The target is a cysteine methyltransferase from Gammaproteobacteria.

Target sequence: MEPTKDQKIWQVVLLIPAGKVASYGQVADMAGLGRQARYIGRALGKLPPGHSVPWYRVLRSNGQIAFPEGSPTFLKQKELLEQEGVEVISGKVQMRQFRWQP

Starting nanobody sequence: EVQLLESGGGEVQPGGSLRLSCAASGFTVSSSLMSWYRQAPGKQREWVSIIAIMGYTKYAESVKGRFTISRDNAKNTLYLQMSSLRAEDTAVYYCARLNLETLRIGGGEGHYWGQGTLVTVKP

Here is the predicted structure of the unmutated complex.
């Protein structure tokens, strides 16, 4: 059975190591979808209960958390990244230091 | 019917190499999230390596740099090239197709498993 676009995206994000991050465009490219980053946010919003997919390791290409600053999801993403030793300063991660290079 | 048949296990000296194979039928390896696990005597089954549908790989820290997962799409076969083997690598090695519905590396439920192949690294 051919995997769905969502499943392709999910399996890429599942492989991002702790302490590393990837951009939406990087995830899209690695999932075989070209750099069509708009699919990534929707796919991550559909994750099944009990999953192990580290959605919080996915950021904009400039390192910005994509959620509104101060929103519940922004704060959760920041907290989860910091627990892994990924510094978040003014909503940004230093991609040069933390970007996953598989 | 999904079937996974491991082969290539055997006895080897420390520092030696082996190549494990997993012949798959009933599904396409290149369209699946494929993995190797191992279980040493008296221990829980542990994850070893995974190859994503698009070919990206990830390894357990204990084997990183020594083991290489790969696949041959024409033969519908998954491989594990093992080198610099140590006594701690002695285990039954299992090939698995991971369940994309649950998206758990550590879980065993819903995955398809082979019968396993024994690797013994002499002390």

All structures and effects on binding described here were computed by a prediction model, and none was measured in a lab.

The first design changed the binder's CDR2 with I53->L (numbering runs sequentially along each chain), and predicted binding stayed about the same. The model could not place the nanobody reliably with either of these similar hydrophobic side chains, so there were no contacts to compare. The starting sequence remained the running best.

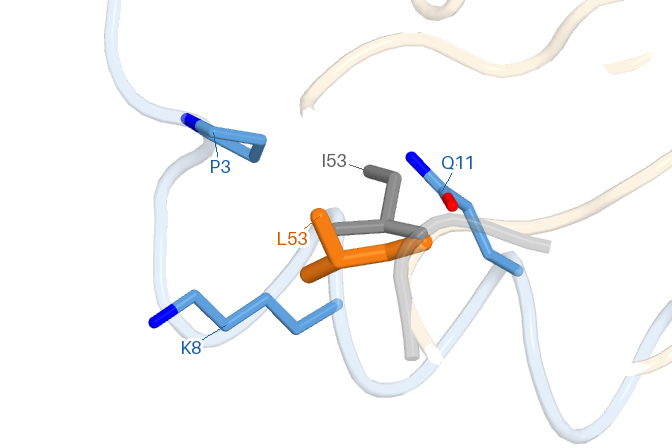
I53->L, with the old side chain in gray, the new one in orange, and target P3, K8 and Q11 in blue. Dashes in these pictures mark polar contacts in a single prediction; some don't hold up in repeat predictions, and the text doesn't count them.

Given Y56->P in CDR2, the model expected diminished binding. Proline removed an aromatic ring and restricted the backbone. Either could have hurt, but the docking was too uncertain to tell.

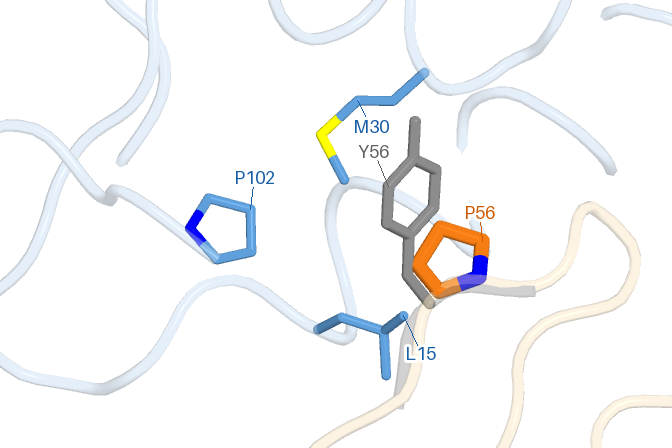
Y56->P, shown with target L15, M30 and P102.

Binding-wise, the L103->G design was predicted to be impaired. Glycine stripped a hydrophobic side chain from CDR3 and may have loosened the loop, though no dependable contacts supported that reading.

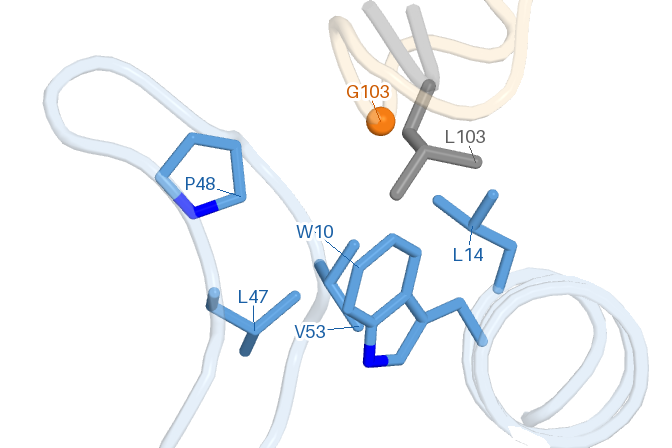
L103->G, with target W10, L14, L47, P48 and V53.

Put simply, A52->Y in CDR2 made the modelled binder stick less tightly. A methyl group became a bulky ring, but with neither version docked convincingly, the cause stayed unclear.

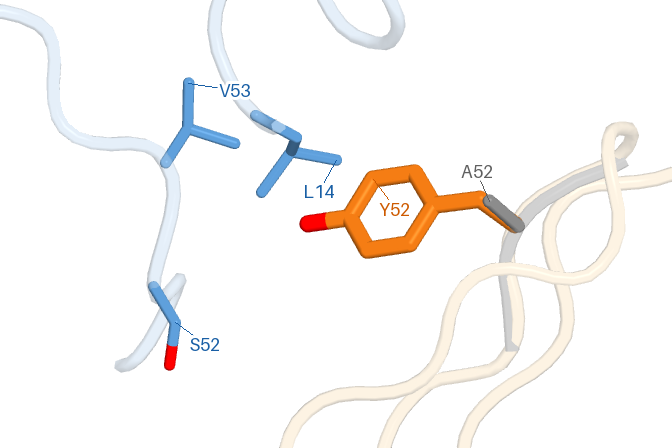
A52->Y, with the old binder laid onto the new pose and target L14, S52 and V53 drawn.

The change L103->H brought a decline in predicted binding. Placement was still uncertain, although losses with both glycine and histidine suggested that this CDR3 position preferred leucine's nonpolar bulk.

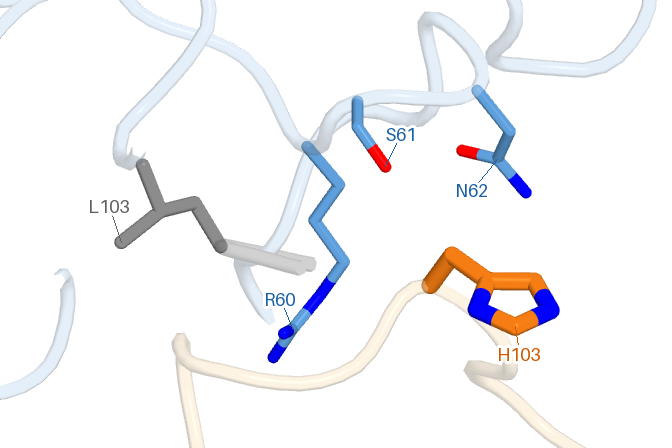
L103->H, with the old binder laid onto the new pose and target R60, S61 and N62 drawn.

With K58->W in CDR2, binding was expected to weaken. A flexible, positively charged side chain gave way to a large aromatic one, and no trustworthy contacts explained the result. The starting sequence was still the running best.

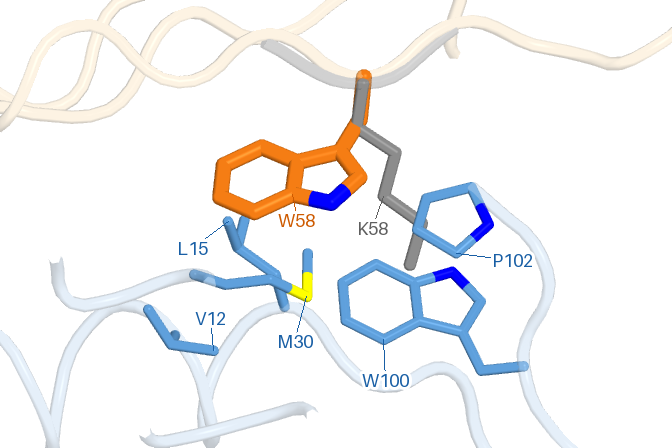
K58->W, with the old binder laid onto the new pose and target V12, L15, M30, W100 and P102 drawn.

In predicted binding, the G106->Y design was improved, and it became the running best. The nanobody now had a credible position on the target, yet the new tyrosine only grazed target S52. So light a contact hardly explained the gain. Replacing a flexible glycine may instead have steadied CDR3.

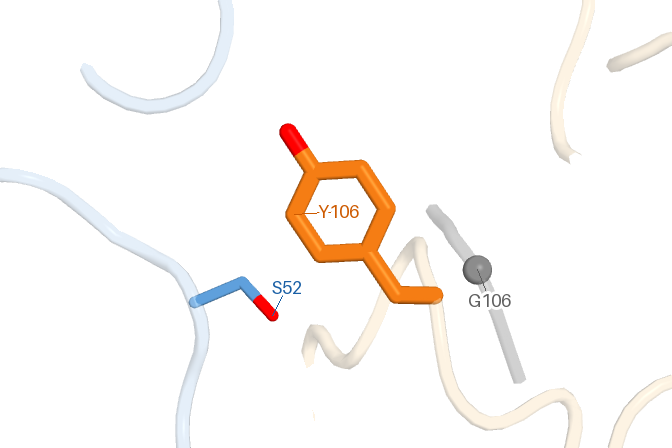
G106->Y, shown with target S52.

On that background, I105->W made the binder hold far less tightly in the model. The isoleucine had rested against target L14 while its backbone hydrogen-bonded to target S52. With tryptophan, the defined binding mode disappeared, perhaps because the ring was too large to let this stretch of CDR3 lie against the target.

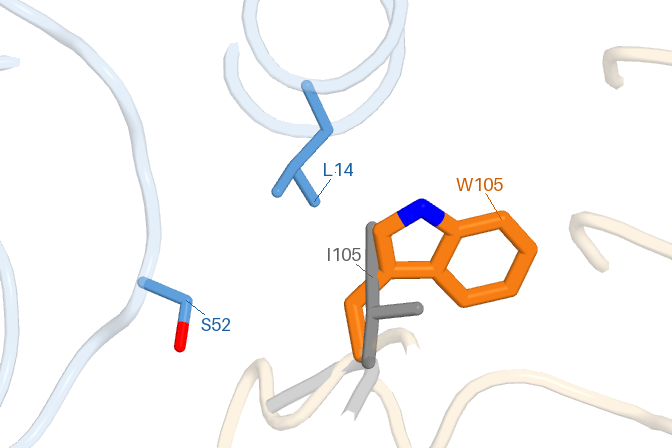
I105->W, with target L14 and S52.

The next change was I105->L, and the predicted outcome was an improvement. Leucine kept the backbone hydrogen bond to target S52 but gave up the packing on target L14. Elsewhere, binder I50, M54 and L100 gained contacts with target L15, K8 and Q11, respectively. Moving the side-chain branch away from the backbone may have let the whole nanobody seat better. The running best now carried I105->L/G106->Y.

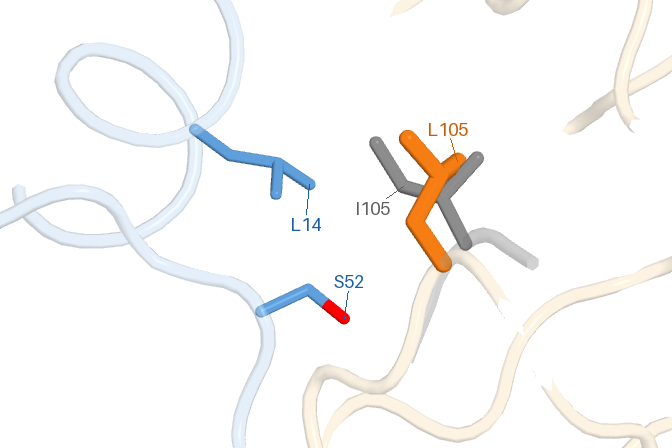
I105->L, with target L14 and S52.

Given S31->N in CDR1, the model expected essentially unaltered binding. Serine had only brushed target M1, whereas asparagine hydrogen-bonded to that residue's backbone. A bond at a presumably mobile chain end may be worth little, and the change was not kept.

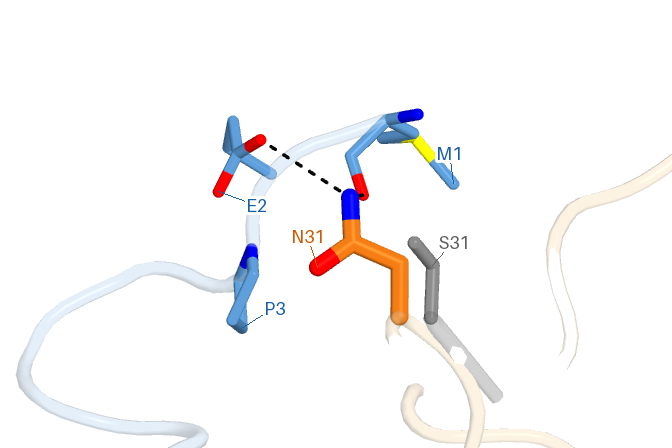
S31->N, with target M1, E2 and P3.

The A52->N design was greatly improved in computed binding and took over as the running best. Alanine had packed against target Q11 and L15. Asparagine kept both contacts and added hydrogen bonds to the backbone and side chain of Q11. A compact amide apparently suited this partly polar helix surface in a way the earlier tyrosine had not.

The surroundings shifted too. Binder L33 moved from target Q11 to L14, and binder Y56 picked up target P102, while binder M54 and L100 lost their recently gained contacts.

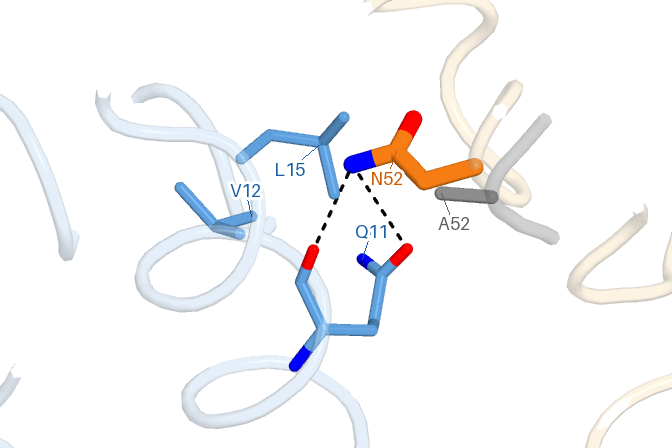
A52->N, with target Q11, V12 and L15.

Together, Y56->R/L103->P left the binder with a far weaker predicted grip. Y56 had lain against target M30, W100 and P102. L103 had packed against target W10 and V53 and formed a backbone-to-backbone hydrogen bond with target S52. Afterwards, the model found no reliable docking. Arginine brought charge to a position facing a nonpolar patch, and proline removed a backbone NH and constrained CDR3, so either or both could have been responsible.

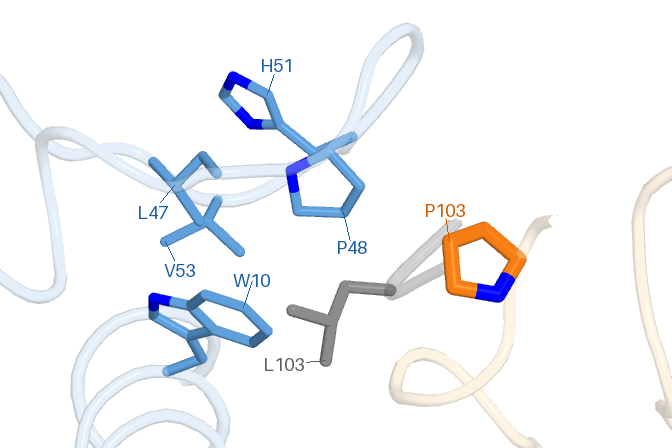
L103->P, with the variant laid onto the earlier design's pose and target W10, L47, P48, H51 and V53 drawn.

The binder was then given N52->D, and predicted binding declined steeply. Asparagine's hydrogen bonds to target Q11 and packing on target L15 gave way to an uncertain placement. Aspartate has nearly the same shape, but its charged side chain cannot donate a hydrogen bond and is costly to bury. That pointed to the neutral amide as the useful feature.

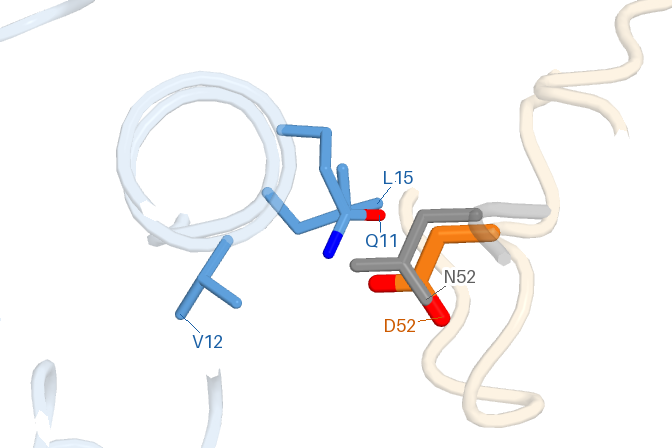
N52->D, with the variant laid onto the earlier design's pose and target Q11, V12 and L15 drawn.

With K58->V, the model expected much poorer binding. Lysine had hydrogen-bonded to the backbone of target L14 and leaned on target L15, despite sitting near the like charge of target R57. Valine removed that repulsion but kept only the L15 contact. Binder N52 also lost its bond to the target Q11 backbone, and binder L33 and Y56 lost target L14 and P102, respectively. Lysine's reach and terminal amine, a combination tryptophan also lacked, seemed to outweigh the charge penalty.

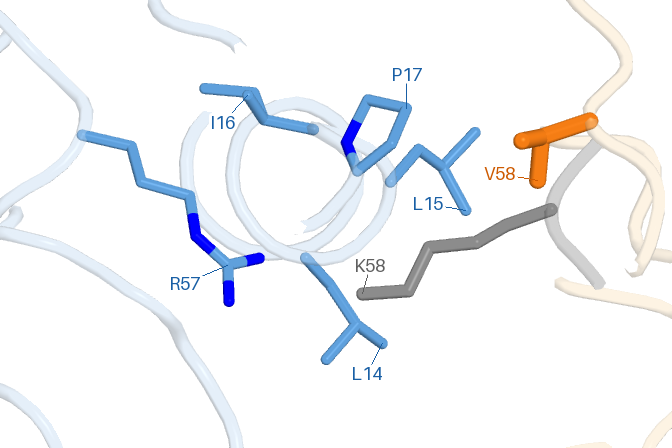
K58->V, with target L14, L15, I16, P17 and R57.

Binding-wise, the S31->N/M54->Q design was predicted to be improved, and both changes entered the running best. Binder position 31, which by now had no consistent partner, gained packing against target P3. In CDR2, position 54 traded contact with target A31 for a hydrogen bond to target Q11. Binder L33 and L100 also returned to Q11, with L33 leaving target L14. The glutamine was a tempting explanation, but S31->N had been tested alone only on an earlier background, so the credit could not be divided.

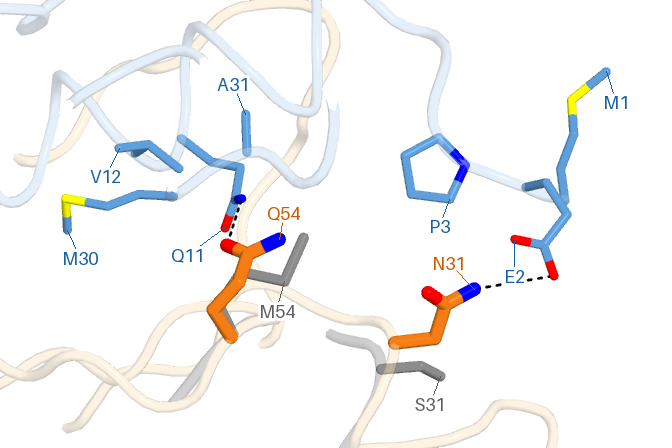
S31->N/M54->Q, with target M1, E2, P3, Q11, V12, M30 and A31.

Put simply, L100->W in CDR3 loosened the predicted hold. Tryptophan touched target P3, Q7 and Q11, just as leucine had. Binder R104 gained a hydrogen bond to the backbone of target G50, but binder Y56 lost its contact with target W100. The larger ring found no new partners and may have nudged the nanobody out of its better fit, so leucine stayed.

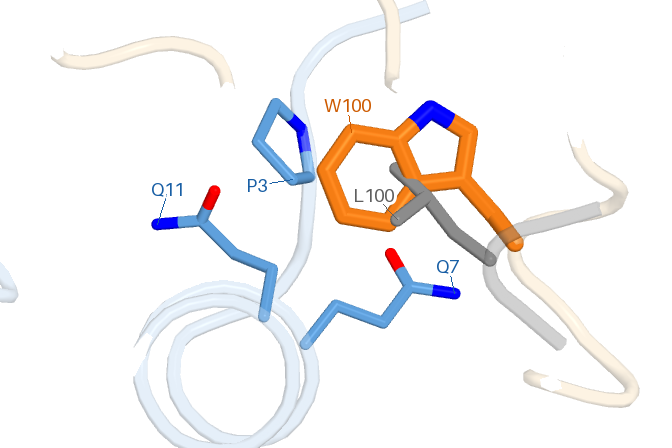
L100->W, with target P3, Q7 and Q11.

The best design overall carried S31->N/A52->N/M54->Q/I105->L/G106->Y. It was predicted to bind far better than the start, with a confidently modelled interface.

Its sequence: EVQLLESGGGEVQPGGSLRLSCAASGFTVSNSLMSWYRQAPGKQREWVSIINIQGYTKYAESVKGRFTISRDNAKNTLYLQMSSLRAEDTAVYYCARLNLETLRLYGGEGHYWGQGTLVTVKP

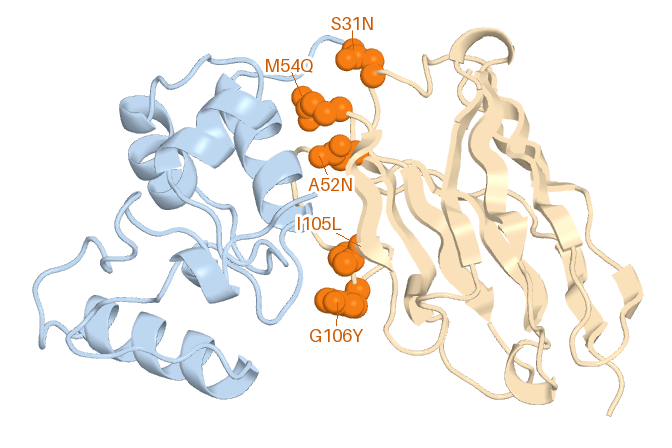
The whole final complex, with the target in pale blue, the binder in pale orange and the side chains that differ from the start as orange spheres.

The predictions favored a binder that met the target helix around Q11 and L15 with both hydrogen bonds and moderately sized hydrophobic groups. The clearest preferences were a neutral asparagine at binder position 52 and a lysine at 58, long enough to reach the target backbone. Binder L33, I50, I53 and L100 supplied the surrounding packing, while N31 and Q54 were favored as a pair. The ring of binder Y56 covered target M30, W100 and P102.

In CDR3, the model favored backbone hydrogen bonds to target S52 from leucines at 103 and 105, with the former also packed against target W10 and V53. Binder R104 engaged target P49 and G50, and tyrosine was preferred to glycine at binder position 106.

The predictions argued against large aromatics at binder positions 52, 58, 100 and 105, aspartate at 52, valine at 58, and the replacements tried for Y56 and L103. An added hydrogen bond did not always help, so each change was best judged by what happened across the whole interface.